Editing an antibody Fv against an EfeO-type cupredoxin-like protein

The target is an EfeO-type cupredoxin-like domain-containing protein from Gammaproteobacteria, possibly just one domain of it: MSPCVYTPSVIEVQAGSPLTLKFNRKDASPCTETVLIPALEISASLKLNDITSVPVPALAVGKYEFHCQMQMYRGVINVV

The starting Fv, numbered sequentially along each chain, with H: and L: marking heavy and light residues and the target's left unprefixed: VH: QVQLLESGGGLVQPGGSLRLSCAASGFTFSDYGMSWVRQAPGKGLEWVSGIGPYGGSTYYADSVKGRFTISRDNSKNTLYLQMNSLRAEDTAVYYCARIYEKGSTVGGFGYWGQGTLVTVSS VL: QSVLTQPPSASGTPGQRVTISCSGSSSNGRLYFFSWYQQLPGTAPKLLIYKSKKRPSGVPDRFSGSKSGTSASLAISGLQSEDEADYYCSALDLSNGREVFGGGTKLTVL

The two are predicted to dock like this:
Amino acid sequence: MSPCVYTPSVIEVQAGSPLTLKFNRKDASPCTETVLIPALEISASLKLNDITSVPVPALAVGKYEFHCQMQMYRGVINVV
Amino acid sequence: QVQLLESGGGLVQPGGSLRLSCAASGFTFSDYGMSWVRQAPGKGLEWVSGIGPYGGSTYYADSVKGRFTISRDNSKNTLYLQMNSLRAEDTAVYYCARIYEKGSTVGGFGYWGQGTLVTVSS
Amino acid sequence: QSVLTQPPSASGTPGQRVTISCSGSSSNGRLYFFSWYQQLPGTAPKLLIYKSKKRPSGVPDRFSGSKSGTSASLAISGLQSEDEADYYCSALDLSNGREVFGGGTKLTVL
């Protein structure tokens, strides 16, 4: 089974800059109801056909995965 | 004041069924993820099942998957656990629990009911 | 076999600092969102720490949590006789998307 992806699935940002991720949920699949950024211990529920804002603190250089709780949808924040 | 009140526990024979309810008040029910956590007499805590705020995402422990179904009715501020094919090992106090943070299915269980006892015995 | 292992017991004297460990299985590798609970006899559990190190409103700062790899620790400073209770850790196991509890630690205040 191929994993589904977020669009965009890679987000590039500069280190030390806080950001707000906006998730526009259009997929009714139950897995898309959640998004996790485990390294940051961030969790949010996404309402169908709505935009959910997820604040992210300033980050050190690195890669930070985000995905649904069952990991069927994946993305990465690439901090440079 | 957040309040969670479980009901529906009782004595049942192995192979039987029960439906637990948890009446919620004092908060906007549809904003929060919910879980069931059980504790067998004299034993530790065991997570049973969880459900997202909108009712679409559900999660189950291996020990109950396929036998138990978690659900919620946000219009009635009520969480449910349908328990089928009950076994002696399911004997426990069942707690209704709310995730502490709004809009999450994970993290700490910030509020708990007083529990309802389920006894599975022949 | 438990994914999270706690010592069965711990003890300390009033005023002391006590630490309770919660060790994750090395084969798991993906444990996140650690929480800690206090359970007094005959009562429902009470949340002490969530997201590994955050305290909910009303929990005093003498309770603190930390995470290192797949392991977590609860520290209780200024130990008091009313801290005598059972303590449980929990975490999300990302390998299967499920919550898991440790086996519990009985804390005795001497």

All structures and binding effects here are computed, not measured.

The first mutant is H:Y54K + L:N96V. In CDR-H2, H:Y54 lies against E33, S45, L46 and K47, while L:N96 in CDR-L3 only grazes M70. Compared with the starting design, our template, the mutant is at a disadvantage in predicted binding. The lysine keeps a backbone hydrogen bond to E33 but none of the ring's packing, and the valine stays peripheral, so I suspect the missing ring.

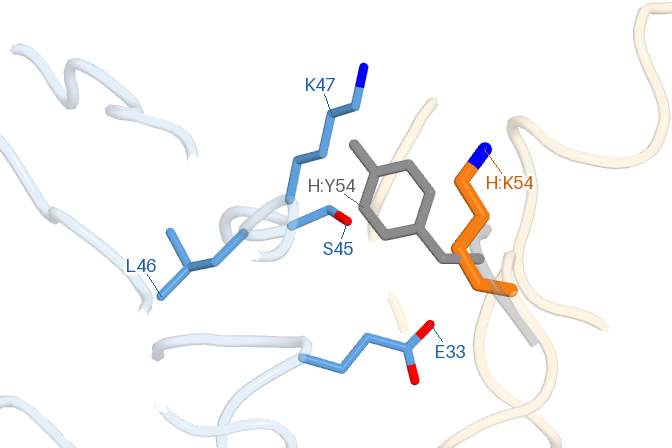
H:Y54K beside E33, S45, L46 and K47, with the old side chain gray, the new one orange and the target blue. In every panel, a dashed line is a polar contact in that particular model; the text goes by what most predictions agree on, which may be fewer bonds.

In H:S57T + H:G103W, the CDR-H2 serine hydrogen-bonds to E33, and the CDR-H3 glycine pairs with the backbone of S45. Per the model, these edits probably impair recognition. Both positions keep their bonds, and the threonine adds one to the P30 backbone, so the contacts don't explain the loss.

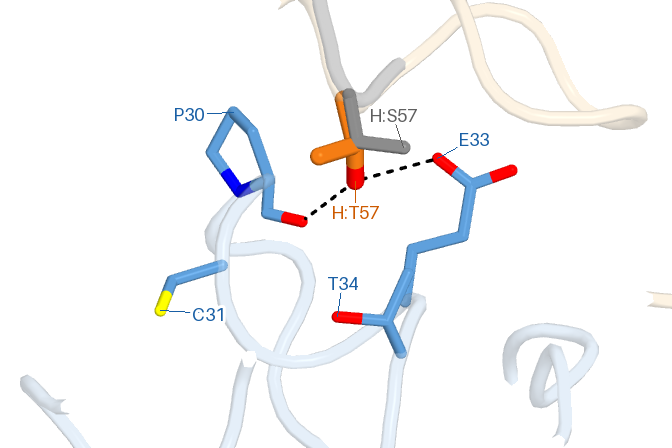
H:S57T with P30, C31, E33 and T34.

H:S104D + L:F34V replaces a CDR-H3 serine that hydrogen-bonds to S43 and a CDR-L1 phenylalanine at the fringe of E41. In silico, affinity improves, and this mutant becomes the template. Neither new side chain makes much contact, but H:T105 now settles against A44 and S45, and framework L:K67 forms a salt bridge with E41. The benefit looks indirect, and I can't assign it to either edit.

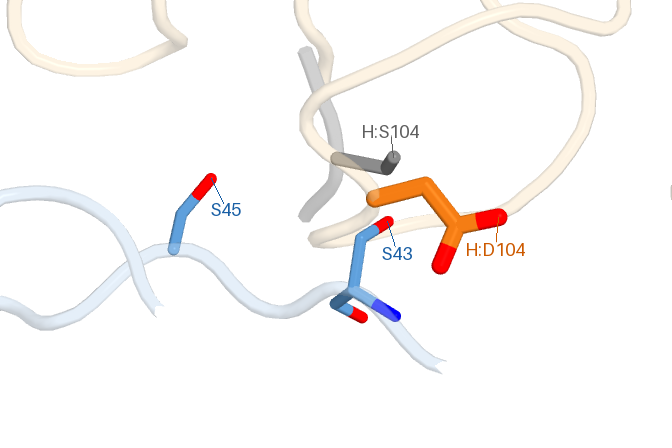
H:S104D with S43 and S45.

L:F33S removes a CDR-L1 ring that spreads across L36, P38, E41, I42 and S43. The predicted outcome is a less stable complex. Serine retains only the backbone hydrogen bond to E41. Neighboring L:Y32 picks up contacts with L36 and I42, but apparently cannot replace the phenylalanine's broad nonpolar cover.

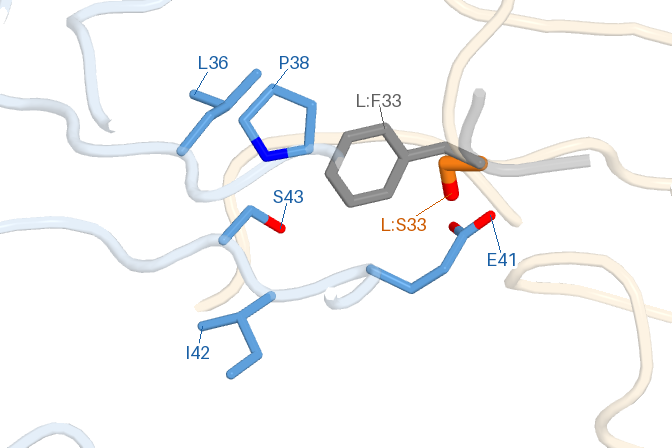
L:F33S with L36, P38, E41, I42 and S43.

H:P53M + H:G55I alters CDR-H2, where the proline rests on S45 and the glycine just brushes E33. Make these edits and predicted binding goes down. Methionine still reaches S45 and adds a backbone bond to E33, while isoleucine gains nothing. The contacts give no clear cause, though a branched residue in place of glycine may strain the loop.

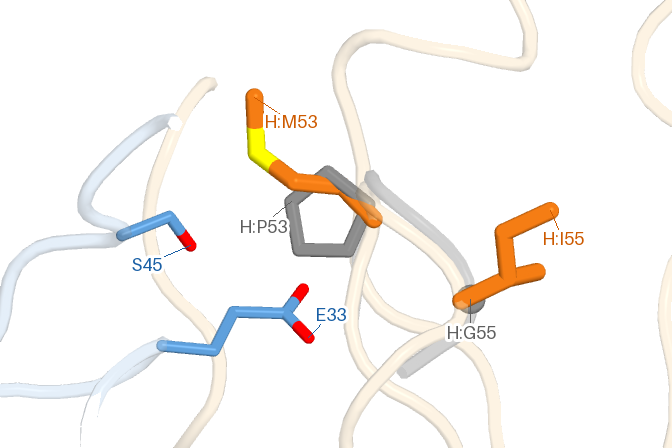
H:P53M + H:G55I with E33 and S45.

H:Y54D + H:D104F changes the tyrosine lying across E33, S45, L46 and K47, and an aspartate in slight contact with S43 and S45. Set against the template, this mutant comes second in computed binding. H:D54 gives up most of the packing and puts a negative charge beside E33, both plausible costs. The phenylalanine finds almost nothing to rest on.

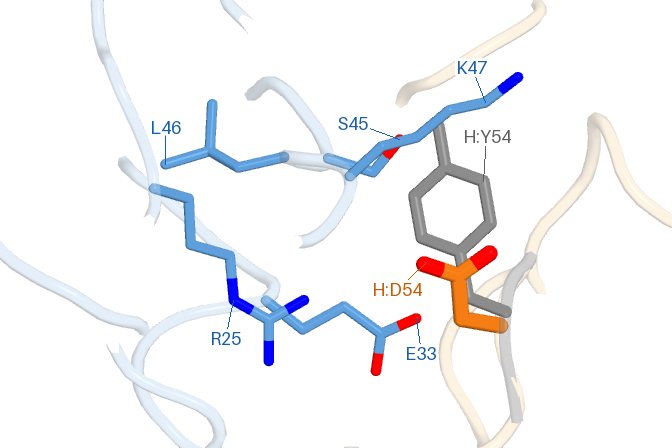
H:Y54D with R25, E33, S45, L46 and K47.

L:Y32F + L:F33L edits adjacent CDR-L1 rings, the first on P38 and the second spanning L36, P38 and E41 through S43. The model suggests weaker recognition. L:F32 extends to L36 and E41, but the leucine packs only against E41, and CDR-H3 loses hydrogen bonds to S43 and S45. Hydrophobicity alone may not be enough at L:33, although the accompanying edit clouds that reading.

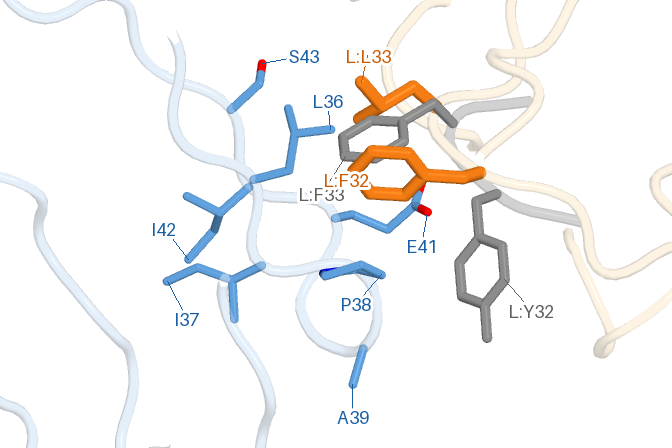
L:Y32F + L:F33L with L36, I37, P38, A39, E41, I42 and S43.

H:D104N + L:N96L involves two marginal residues, one near S43 and S45 and the other near M70. Computed affinity is on par with the template, which stays. The asparagine hydrogen-bonds to S43, H:T105 loses touch with A44, and the leucine remains at the edge of M70. A negative charge at H:104 seems dispensable.

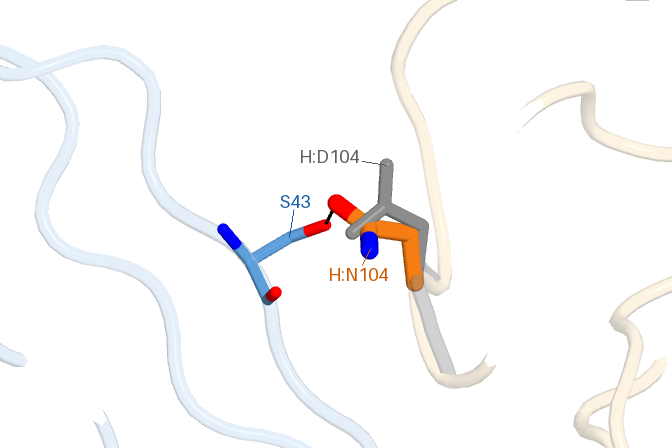
H:D104N with S43.

H:T105E replaces a CDR-H3 threonine that nestles against T34, A44 and S45 and hydrogen-bonds to S43 and Q69. The complex is predicted to be greatly destabilized. Glutamate finds no consistent contact, H:G103 loses its bonds to S45, and H:Y54 also leaves that residue. Probably a long, charged side chain cannot fit so close to the target's strands, and the loop is dislodged.

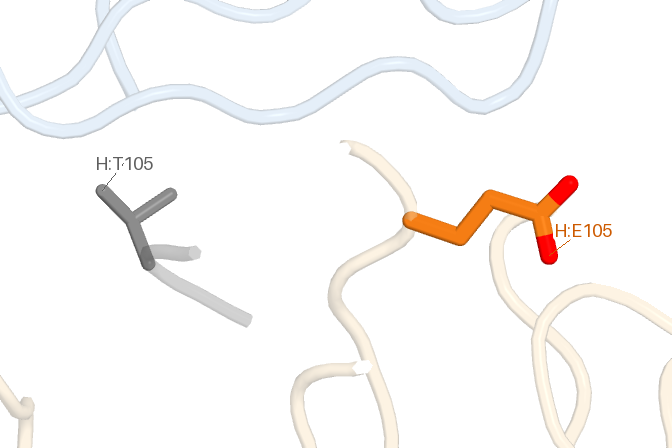
H:T105E, with the old binder laid onto the new pose and no target residue close enough to draw.

H:Y54H + L:S52N swaps the tyrosine over E33, S45, L46 and K47, along with a CDR-L2 serine that hydrogen-bonds to E41. With these edits, modelled binding drops. Histidine reaches E33 and K47 but not S45 or L46, while asparagine keeps the E41 bond and adds some packing. The smaller ring is the visible loss, though either edit could be responsible.

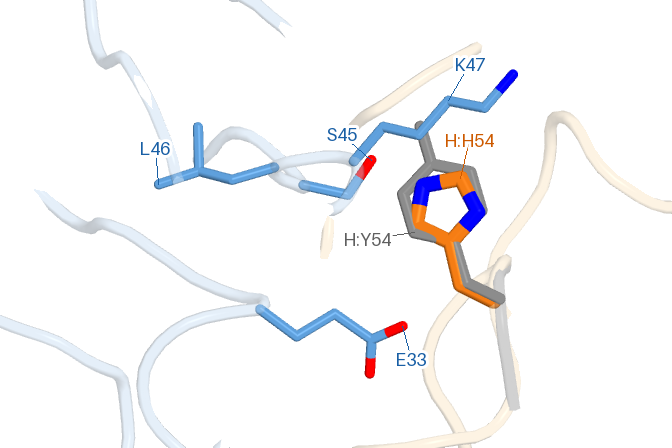
H:Y54H with E33, S45, L46 and K47.

In H:G56D + H:S57L, both original CDR-H2 residues hydrogen-bond to E33 through the backbone, and the serine also uses its hydroxyl. The predicted advantage goes to the mutant, our new template. The backbone bonds survive, the aspartate forms a salt bridge with R25, and the leucine lies across P30, E33, Q69 and M70. Together these presumably outweigh the lost hydroxyl and the aspartate's closeness to E33, though their shares are unknown.

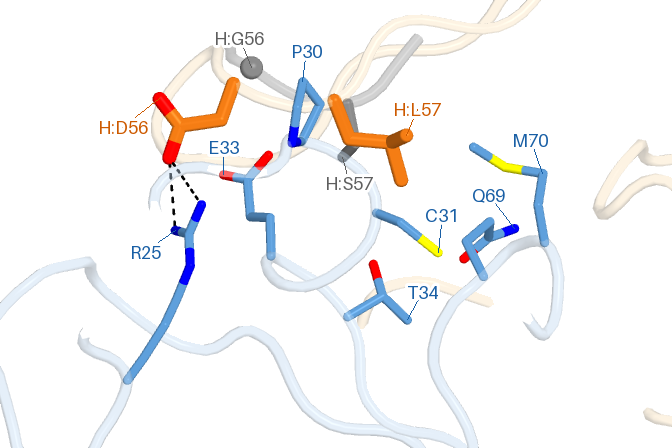
H:G56D + H:S57L with R25, P30, C31, E33, T34, Q69 and M70.

H:G52R + L:S52N changes a CDR-H2 glycine that skims E33 and the serine bonded to E41. According to the model, recognition probably suffers. Arginine lies against E33 and T34 without forming a salt bridge, H:L57 stops packing against E33, and H:V106 leaves L36. Crowding is plausible, but the asparagine, again bonded to E41, has only appeared in mutants that fall behind and may contribute.

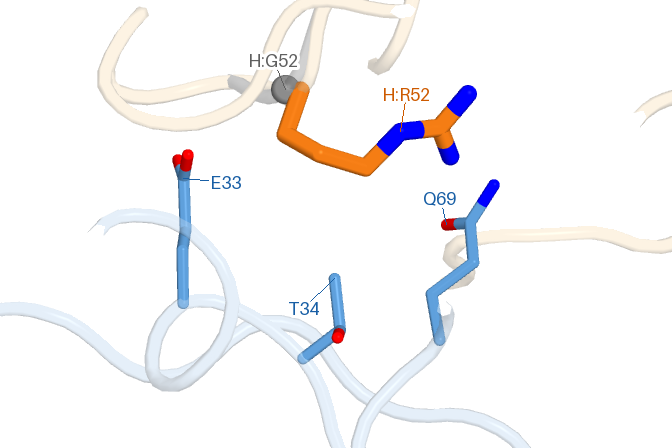
H:G52R with E33, T34 and Q69.

H:T105N alters the threonine sitting against T34, A44 and S45. In silico, affinity rises above the template's, and this edit is carried forward. Asparagine trades that packing for a backbone hydrogen bond to S45. Around it, H:D104 closes on S43, L:K51 hydrogen-bonds to S43, and L:F33 regains a contact with L36. A compact, neutral side chain may let the neighboring loops seat better, where glutamate disrupted the site.

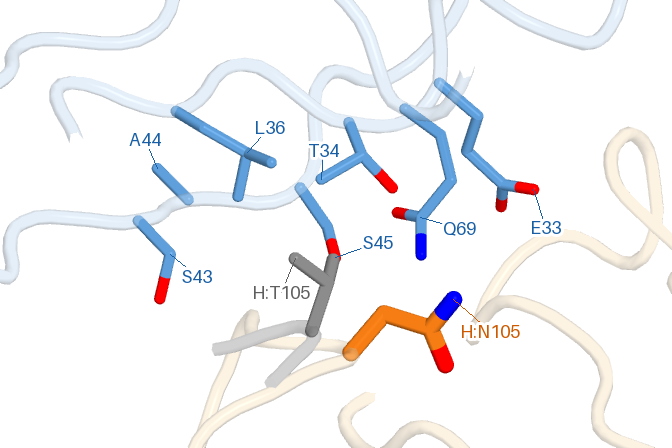
H:T105N with E33, T34, L36, S43, A44, S45 and Q69.

H:P53A replaces the proline resting on S45. The computed stability of the complex is essentially unchanged, so the template stays. Alanine loses that contact but makes a backbone bond to E33 as H:G55 loses one, and CDR-H3 adds bonds to E33 and S45. These exchanges seem to balance, suggesting that the proline isn't essential.

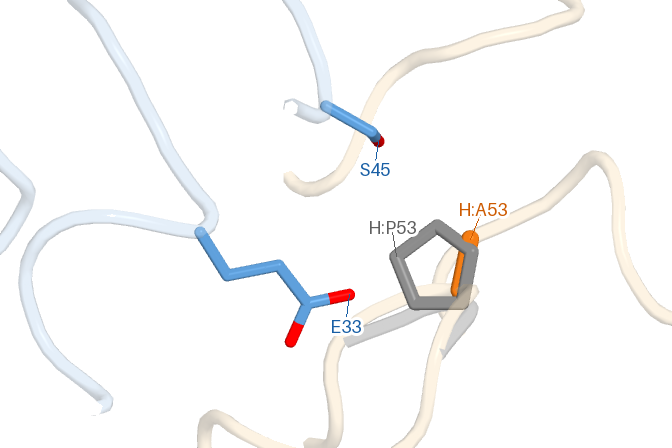
H:P53A with E33 and S45.

H:Y54R + H:V106L edits the tyrosine spanning E33, S45, L46 and K47, and a CDR-H3 valine touching L36. Make this pair of edits and predicted binding falls sharply. Arginine hydrogen-bonds to E33 and S45 but packs only against K47, while leucine reaches both L36 and S43. H:N105 loses its S45 bond and L:F33 leaves P38. The missing ring and extra bulk in CDR-H3 may both matter, and I can't separate them.

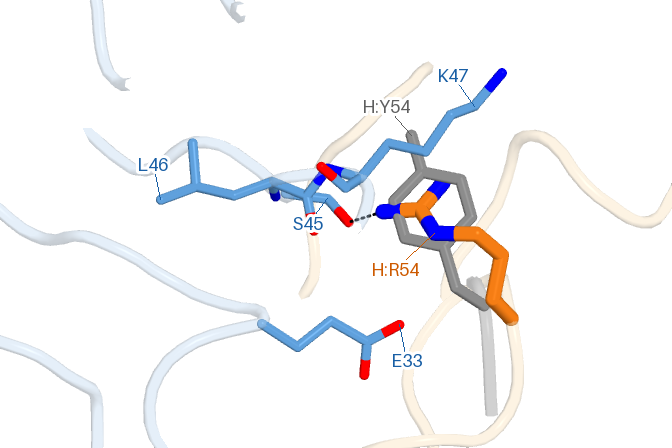
H:Y54R with E33, S45, L46 and K47.

L:S52D replaces the serine that hydrogen-bonds to E41. In computed binding, the template has the advantage. Aspartate still touches E41 but loses the bond, and the likely trouble is two carboxylates side by side where a hydroxyl had been a good partner.

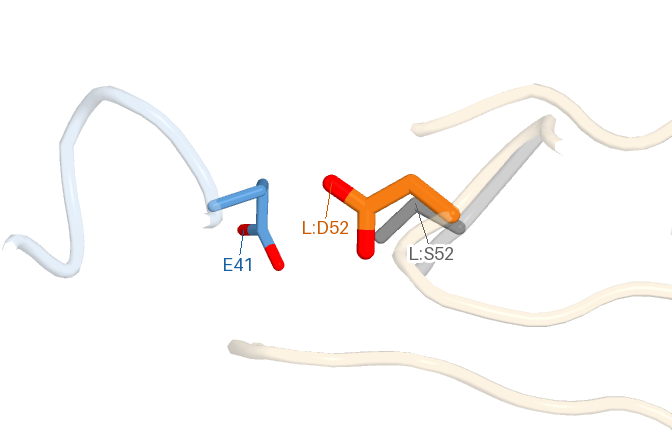
L:S52D with E41.

L:F33K changes the ring covering L36, P38, E41, I42 and S43. Per the model, recognition is probably badly impaired. Lysine hydrogen-bonds to E41 and S43 but supplies none of the packing, H:V106 leaves L36, and L:K51 loses its bond to S43. Even beside a glutamate, a positive charge seems a poor substitute for an aromatic face.

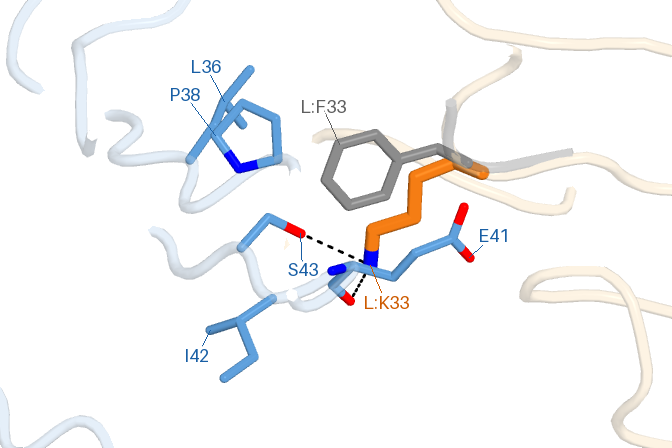
L:F33K with L36, P38, E41, I42 and S43.

H:Y54D, now on its own, replaces the tyrosine against E33, S45, L46 and K47. In silico, affinity declines relative to the template. Aspartate gains a salt bridge with K47, but it sits near the like charge of E33 and loses all the packing. Lost surface contact is common to every replacement tried here, which makes it the likeliest explanation.

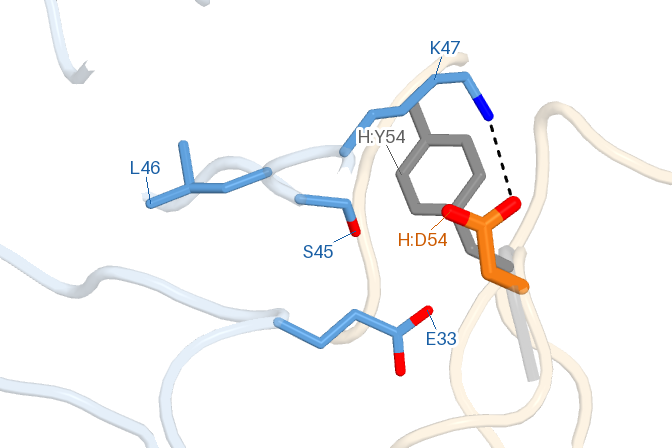
H:Y54D with E33, S45, L46 and K47.

The best design carries H:G56D + H:S57L + H:S104D + H:T105N + L:F34V. It is predicted to bind far better than the start, with a confidently modelled interface: VH: QVQLLESGGGLVQPGGSLRLSCAASGFTFSDYGMSWVRQAPGKGLEWVSGIGPYGDLTYYADSVKGRFTISRDNSKNTLYLQMNSLRAEDTAVYYCARIYEKGDNVGGFGYWGQGTLVTVSS VL: QSVLTQPPSASGTPGQRVTISCSGSSSNGRLYFVSWYQQLPGTAPKLLIYKSKKRPSGVPDRFSGSKSGTSASLAISGLQSEDEADYYCSALDLSNGREVFGGGTKLTVL

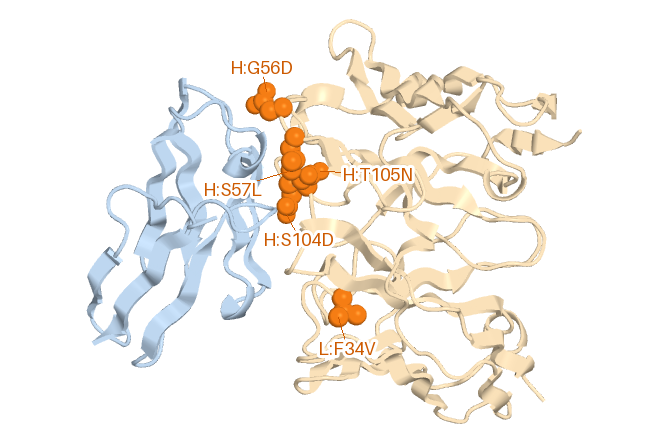
The whole final complex, with the target pale blue, the binder pale orange and the side chains that differ from the start as orange spheres.

The predictions favor a binder built around two aromatic rings, H:Y54 across E33, S45, L46 and K47, and L:F33 across L36, P38 and E41 through S43. Every mutant that replaces either one does worse. Around E33 they favor backbone hydrogen bonds from CDR-H2, together with an aspartate at H:56 reaching R25 and a leucine at H:57 covering P30, Q69 and M70, a combination tested only as a pair.

Along the strand from S43 to S45, the model favors backbone bonding from H:G103 and a compact, neutral asparagine at H:105, with a small polar residue at H:104. E41 is well served by the hydroxyl of L:S52 and the positive charge of L:K67. H:53 tolerates alanine, and L:96 appears peripheral. The predictions argue against trading either ring for a charge, putting glutamate at H:105, or placing an acid at L:52 beside E41. Added bulk at H:52, H:55, H:103 and H:106 also deserves caution, although each was tried only alongside another edit.